The site on this HD domain-containing protein, from an unclassified Parcubacteria group organism, is chemically mixed. Arginines, histidines and asparagines lie among aromatic and aliphatic side chains, so a binder has to cover nonpolar surface without leaving charged and polar groups short of partners.

Target sequence: MSHIAIPDDATIQTLWQKYETPPNVIRHCQTVARLVEQVCAAYEHANVSDATLVVINTPLARAAALLHDAKRHQPHHAAAAANSLEQDGYPEVANIVRHHDFRYIVSKSLKTIEEKIVNYADKRVIHDQIVTVNERIDDLKQRYANNAKRIESYREPVKTLERELLDEKESYIRLDR

Starting binder, a 67-residue minibinder with three helices: GLEDMTVEELEAELEATVAKIYAIGVDDDSPEVKALKERAKDLQLAIMSKSEDEETAESAMSQVDFL

A model of the two together, with the target as the first chain:
């Protein structure tokens, strides 16, 4: 039996303190984690009613969401957080955190369902508010107008990931629109 | 000026600026923190305009988005 080290809530609090994660970043991560839980629950509900078996490690995905921006105040924050989590004994959480940038959606290089769910949920949040993919992309284009073409190129890959994850499951997910 | 700096120099300056903001307090209303936030935004935009590397652009964006 493989063992996956997943930090509990008390340990996550300790990690946020150790990594000096700012309070506004913690609120963002908690919002992403709430959406991750909703997506995971939709899969559990579909499994009960449809006999479709997609095995999701919800505690792993949730922990990764809570920690994905733990070093957002630092350059290259996904790698910085992932390196620290790996050193602290959480390599599976680190792997998800390392791959939460837009580029992994665009390149279609996400390997696990947990990676897909966490990266997708992050693209549905601005600060501590759940938004649509279109709202997230439109906000980025407005704020970074000199890079609008680059940012526009993210839209369809993220929407494709959304369809992959949520097809037939949207009725089980309570999303703010 | 910022146009004369390399991406590496801009990244170092952005990191230092963000660190100063958090040391004072990100919610501080002082003119000093407001000026540092404006500086951080200018540095982020310069990095994004000079770099074609997606990781570099996303890093600069993420550091400023929460200020």
């Amino acid at each position: 039996m493989s063992h996956i080290a997943i930090p509990d809530d008390a340990t996550i609090q300790t990690l946020w303190q150790k990594y000096e994660t700012p309070p506004n970043v913690i609120r963002h991560c908690q919002t992403v984690a709430r959406l991750v839980e909703q997506v995971c629950a939709a899969y559990e509900h579909a499994n009960v009613s449809d006999a479709t078996l997609v095995v999701i490690n919800t505690p792993l995905a949730r922990a990764a969401a809570l920690l994905h921006d733990a070093k957002r105040h630092q350059p290259h924050h996904a790698a910085a957080a992932a390196n620290s989590l790996e050193q602290d004994g959480y390599p599976e959480v680190a792997n998800i955190v390392r791959h939460h940038d837009f580029r992994y959606i665009v390149s279609k290089s996400l390997k696990t369902i947990e990676e897909k769910i966490v990266n997708y949920a992050d693209k549905r949040v601005i600060h501590d508010q759940i938004v649509t993919v279109n709202e997230r992309i439109d906000d980025l284009k407005q704020r970074y107008a000199n890079n609008a073409k680059r940012i526009e190129s993210y839209r369809e890959p993220v929407k494709t990931l959304e369809r992959e994850l949520l097809d037939e499951k949207e009725s089980y997910i309570r999303l703010d629109r | 000026g910022l146009e004369d700096m390399t991406v590496e120099e801009l990244e170092a300056e952005l990191e230092a600026t963000v660190a100063k903001i958090y040391a004072i307090g990100v919610d501080d209303d002082s003119p000093e923190v407001k000026a540092l936030k404006e500086r951080a935004k200018d540095l982020q935009l310069a990095i994004m305009s000079k770099s074609e590397d997606e990781e570099t652009a996303e890093s600069a964006m993420s550091q400023v988005d929460f200020l």

The structures and the effects on binding described here are all computed, and an experiment might disagree. Changes are always made in the binder, and the residues they contact belong to the target. Each round is compared with the working design, the best so far, and its changes are carried forward only if it ranks higher.

Round 1 makes L45->D in helix 2 and V64->G in the C-terminal tail. L45 only grazes target Y144, and V64 has no lasting contact. Predicted affinity is much higher, and both changes enter the working design. D45 lies against Y144 and N146 and hydrogen-bonds to N146 and N147. A small polar side chain probably suits this amide-rich loop better than leucine, though the glycine may also help by letting the tail bend.

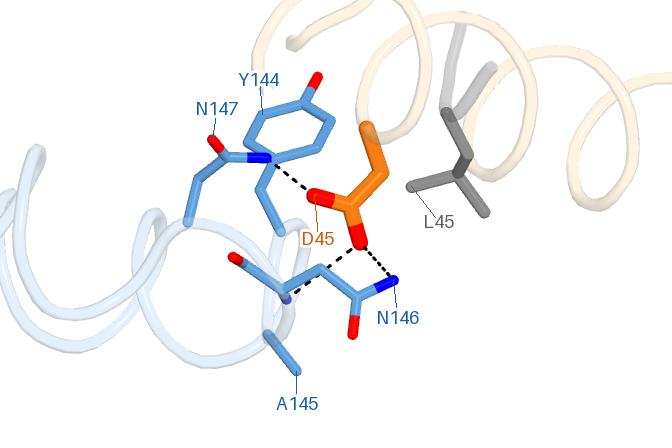
L45->D beside target Y144, A145, N146 and N147, with the old side chain gray, the new one orange and target residues blue. Only one of the repeated predictions is pictured each time, with dashes for its possible hydrogen bonds; the text follows the consensus of the predictions, so the two can differ.

Round 2 pairs E58->Q in helix 3 with D65->V in the tail. E58 rests on target D101, F102 and R103, close to the like charge of D101, while D65 forms salt bridges with R72 and R136. The pair ranks higher and is kept. Q58 retains the packing and the hydrogen bond to the F102 backbone, and gains one to Y154. V65 finds no stable partner, so relief of the repulsion at D101 is the likelier source of the gain.

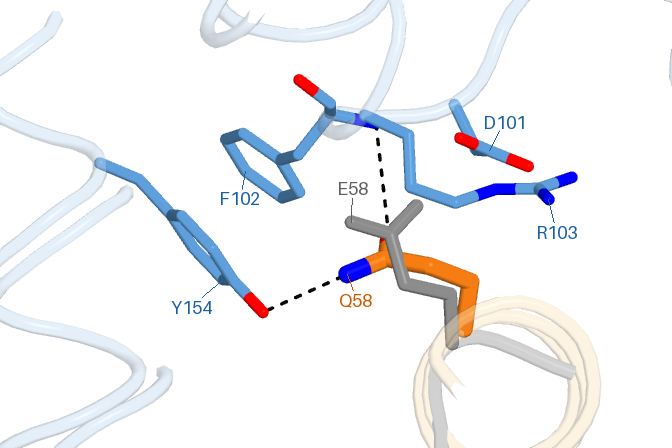
E58->Q with target D101, F102, R103 and Y154.

Round 3 combines S49->M, Q58->M and M61->F. S49 hydrogen-bonds to target N147, Q58 bonds to Y154 and the F102 backbone, and M61 sits among F102, L140, Y144 and Y154. Together they are predicted to be harmful. F61 additionally reaches I151 and M49 lies on N146, but M58 cannot make the glutamine's hydrogen bonds. The extra nonpolar contact may not repay that loss.

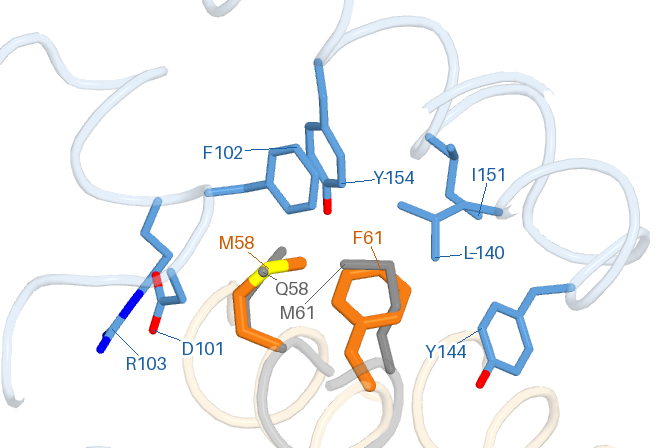
M61->F and Q58->M near target D101, F102, L140, Y144, I151 and Y154.

In round 4, M61->W accompanies G64->I. The methionine occupies its largely aromatic pocket, and the glycine stays clear of the target. This variant ranks lower. W61 reaches target I151 but leaves Y144, both new residues bond to R72 through their backbones, and binder Q44 loses its hydrogen bond to Y144. A rigid ring may fit the pocket less well than flexible methionine, or isoleucine may constrain the tail.

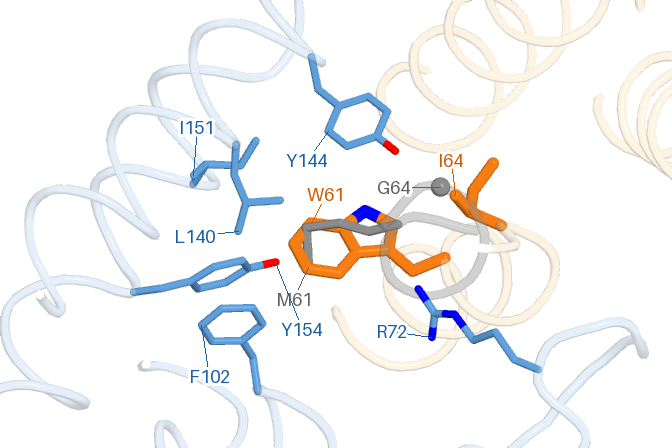
M61->W and G64->I with target R72, F102, L140, Y144, I151 and Y154.

Round 5 tries D45->N and Q63->K. D45 holds the target loop at N146 and N147, whereas Q63, in helix 3, just brushes R72, H73 and Q74. Predicted affinity is about unchanged, so neither is kept. N45 still bonds to N147 but no longer to N146, and K63 forms salt bridges with D69 and D122. Position 45 may not need a charge, although a loss there could be masked by the lysine.

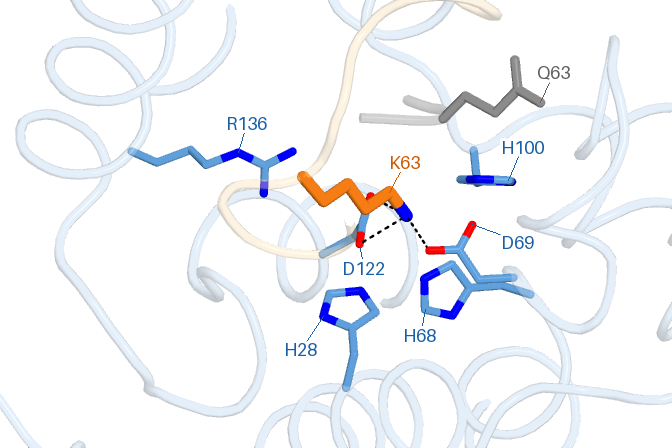
Q63->K near target H28, H68, D69 and D122, with the old binder laid onto the new pose.

Round 6 brings D27->A, E54->Y and Q58->N. Loop residue D27 pairs with target R27, E54 in helix 3 pairs with R150 and rests on R103, and Q58 spans D101 to R103 and bonds to Y154. Predicted affinity is lower. Y54 lies on R103, V106 and Y154, but both salt bridges are gone, and N58 touches only D101. Asparagine seems too short to do the glutamine's job, though any of the three changes could contribute.

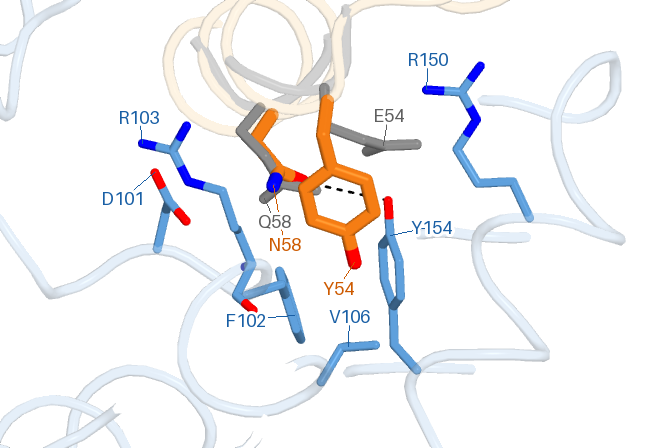
Q58->N and E54->Y with target D101, F102, R103, V106, R150 and Y154.

Round 7 introduces A57->L, M61->F and F66->V. A57 is at the edge of target R150, M61 is in its pocket, and tail residue F66 skims R72 and H127. The combination ranks lower. L57 now leans on R150 and V66 on R72, but binder E54 loses its salt bridge to R150, and F61 gives up L140 and Y144 while gaining I151. Leucine may crowd the arginine, and a ring at 61 is again a suspect.

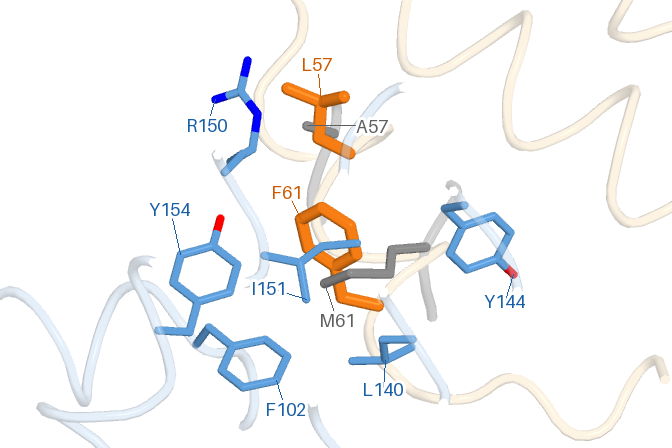
M61->F and A57->L among target F102, L140, Y144, R150, I151 and Y154.

The changes in round 8 are D27->N and F66->L, replacing the salt-bridge partner of target R27 and a ring in light contact with R72 and H127. They are predicted to be harmless, with no gain to carry forward. N27 hardly meets R27, while L66 settles against V25, H28 and R72 and bonds to N24 through its backbone. Either the salt bridge is worth little or the new packing offsets its loss.

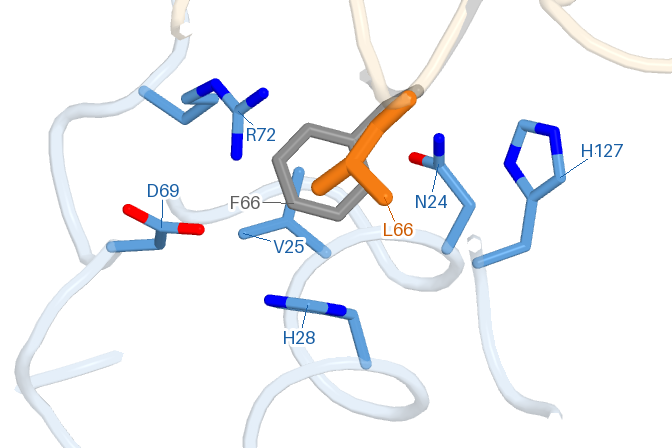
F66->L with target N24, V25, H28, R72 and H127.

Round 9 makes K41->M and Q44->E, both in helix 2. K41 lies along target R143 and Y144, and Q44 both stacks against Y144 and hydrogen-bonds to it. The design ranks much lower. The binder adopts a different pose, with M41 against Y144, N147 and R150, and E44 paired with R150. The original residues probably help to position helix 2, and a new salt bridge does not make up for the shift.

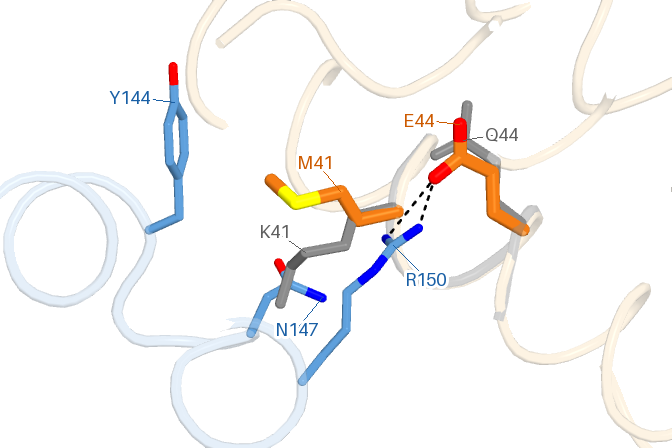
K41->M and Q44->E with target Y144, N147 and R150, the old binder laid onto the new pose.

Round 10 places two arginines, E15->R and S49->R. E15, in helix 1, rests on target P75, and S49 bonds to N147. The ranking holds about level, and the working design stands. R15 still rests on P75, and R49 bonds to N147 through its backbone. Neither new charge finds a partner, which suggests that these side chains are peripheral.

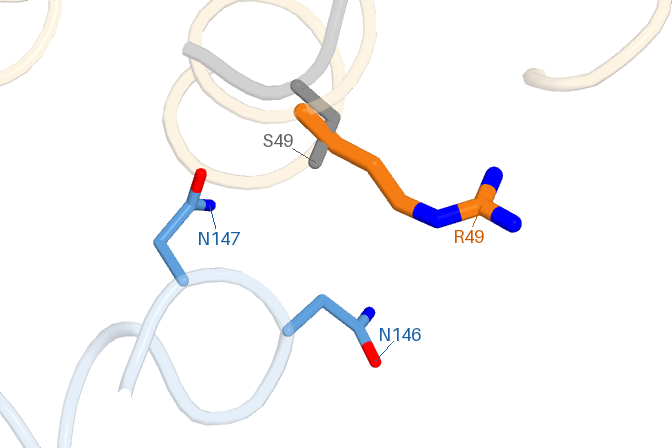
S49->R beside target N146 and N147.

Round 11 shortens two helix 3 residues with E55->D and T56->S. E55 lies against target R103, and T56 is on the fringe of H76. Predicted affinity stays about the same, and the changes are set aside. D55 gains a salt bridge to R103 and a hydrogen bond to H76, while S56 remains marginal. The new polar contacts may only just repay the cost of displacing water.

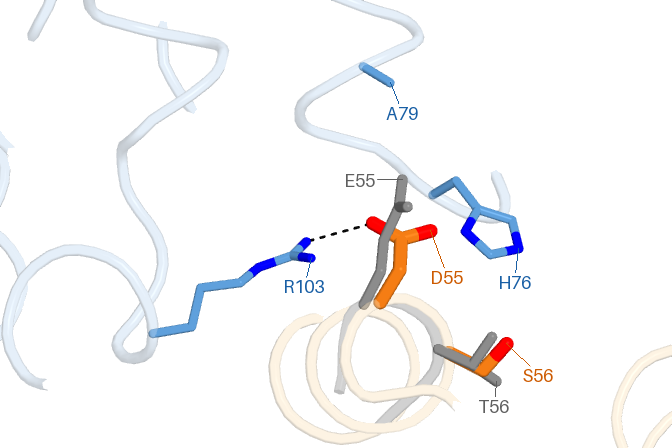
E55->D and T56->S near target H76, A79 and R103.

Round 12 tests S62->T with Q63->K. S62 has slight contact with target H77, and Q63 with R72, H73 and Q74. The pair is predicted to be harmless but no improvement. T62 makes a backbone hydrogen bond to R72, and K63 merely skirts the stretch from R72 to P75. Its salt bridges from round 5 do not recur, so they look unreliable.

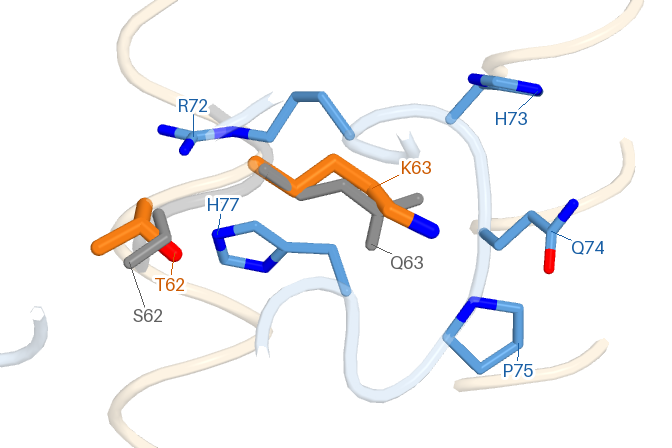
Q63->K and S62->T alongside target R72, H73, Q74, P75 and H77.

Round 13 makes D45->F, T56->Q and G64->V. D45 carries the hydrogen bonds to target N146 and N147, T56 hardly reaches H76, and G64 has no regular partner. Predicted affinity is much lower. The binder cannot be placed with confidence, so there are no new contacts to interpret. The round does reverse the chemistry of round 1, and phenylalanine has no side-chain group that can bond to the asparagines.

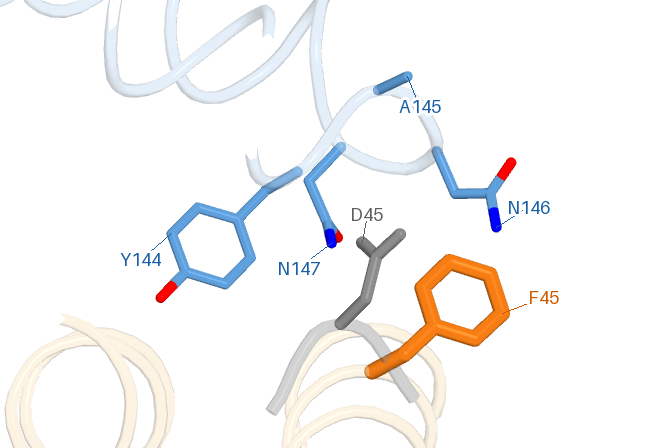
D45->F with target Y144, A145, N146 and N147.

In round 14, E15->D comes with E54->R. E15 contacts target P75, and E54 lies on R103 while pairing with R150. The variant ranks lower. D15 nearly leaves P75, and R54 keeps only a faint contact with V106. A positive charge near two target arginines, in place of a salt bridge, is the likelier cause.

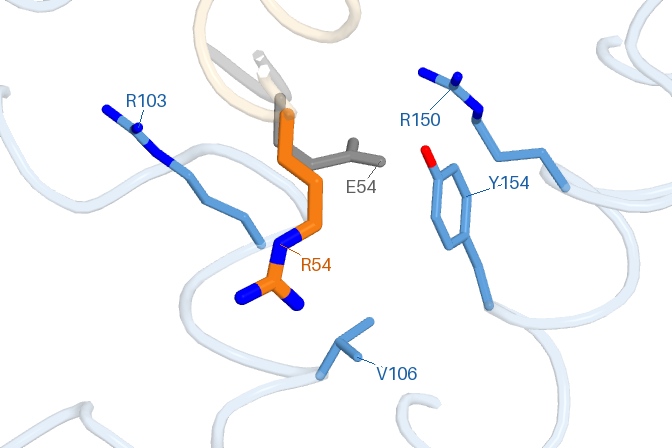
E54->R near target R103, V106, R150 and Y154.

Round 15 combines Q44->F and G64->M, replacing the amide that bonds to target Y144 and the free-standing tail glycine. These changes are predicted to be very harmful. Both new side chains press on Y144, and F44 also meets N147, but the glutamine's hydrogen bond is gone. Binder D45 loses its packing on Y144, K41 leaves R143, and D27 parts from R27. Added bulk around the tyrosine appears to displace the existing contacts.

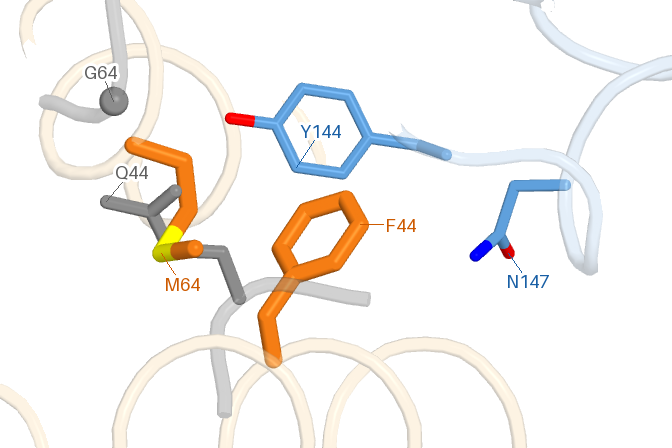
Q44->F and G64->M with target Y144 and N147.

Round 16 removes two neighboring charges through E54->V and E55->N. Both glutamates lie on target R103, and E54 also pairs with R150. Predicted affinity is lower. N55 keeps its place on R103 and hydrogen-bonds to it, whereas V54 scarcely reaches R103 and offers R150 nothing. As in rounds 6 and 14, the missing carboxylate at 54 is a plausible explanation.

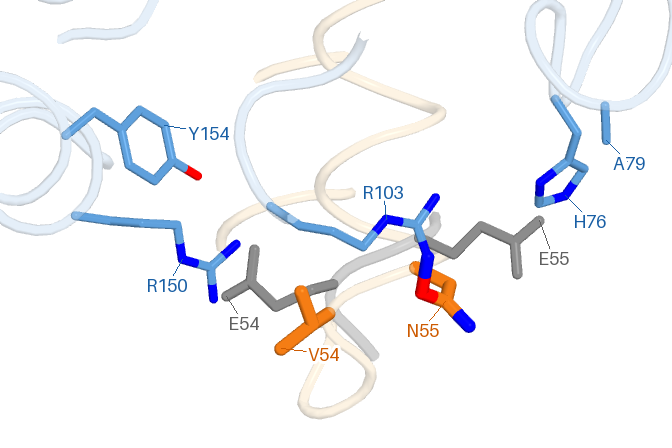
E54->V and E55->N near target H76, R103, R150 and Y154.

Round 17 makes E15->H, E55->W and L67->V. E15 rests on target P75, E55 on R103, and the terminal L67 loosely borders R72, H127 and R143. The result ranks higher, and all three changes join the working design. W55 lies against H76 and R103 and hydrogen-bonds to H76. V67 tucks against H28, R72 and H127, with a backbone bond to R136, while H15 has no persistent contact. An indole suits flat histidine and arginine groups, so the gain could come from W55, the better-seated tail, or both.

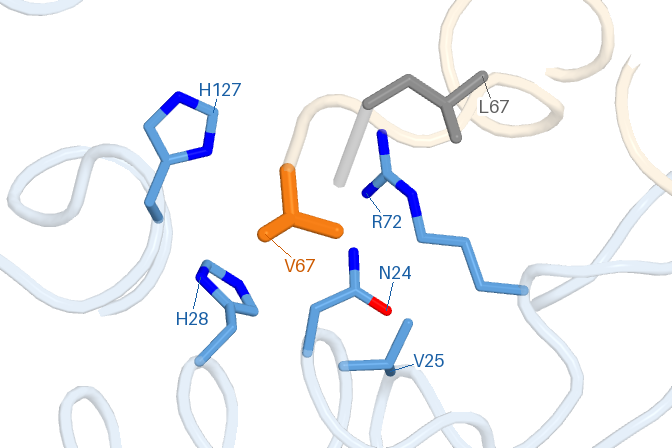
L67->V with target N24, V25, H28, R72 and H127, the old binder laid onto the new pose.

Round 18 tries S49->Q, E54->R and W55->F. S49 bonds to target N147, E54 pairs with R150 and bonds to Y154, and W55 covers H76 and R103. This design ranks much lower. No reliable pose emerges, so the reason can only be guessed from chemistry: R54 again brings positive charge toward the arginines, and F55 lacks the indole NH available to H76.

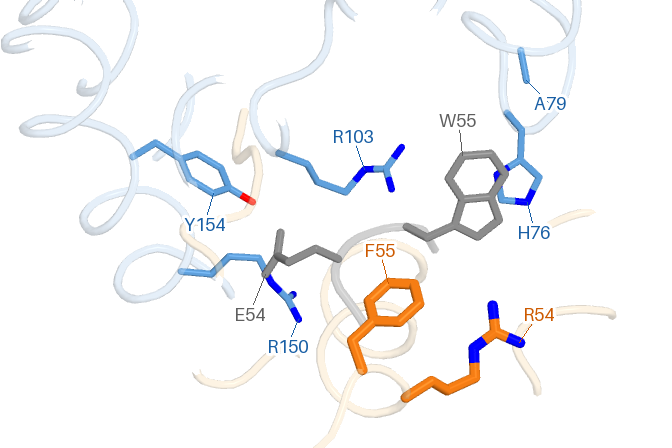
W55->F and E54->R near target H76, R103, R150 and Y154, with the variant laid onto the earlier design's pose.

The best design overall comes from round 17 and carries E15->H, L45->D, E55->W, E58->Q, V64->G, D65->V and L67->V. Its predicted affinity is much higher than that of the starting binder, and its interface is modelled with confidence.

Final sequence: GLEDMTVEELEAELHATVAKIYAIGVDDDSPEVKALKERAKDLQDAIMSKSEDEWTAQSAMSQGVFV

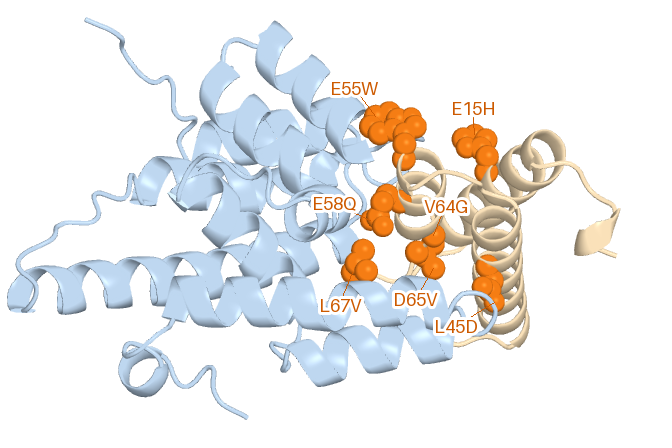
The final complex, with the target pale blue, the binder pale orange and side chains that differ from the start as orange spheres.

The predictions favor an interface carried by helices 2 and 3, though every round changes several residues and no single position is tested alone. On helix 2, they favor a small hydrogen-bonding side chain at binder position 45, aspartate or possibly asparagine, facing target N146 and N147, with binder K41 and Q44 kept against target Y144. On helix 3, they favor glutamate at 54 for target R150, a neutral amide of glutamine's length at 58 beside target D101 and Y154, and flexible methionine at 61 against target F102 and Y144. Tryptophan at 55, over target H76 and R103, and valine at 67, near target H28, R72 and H127, belong to the best combination. Binder positions 15 and 63 appear tolerant.

The predictions weigh against a positive or nonpolar residue at binder position 54, an acid at 58, aromatic rings at 44, 45 or 61, and bulky replacements for glycine at 64. Extra packing or a new salt bridge is no assurance of higher predicted affinity here, especially when it comes at the expense of the hydrogen bonds to target Y144 and its neighboring asparagines.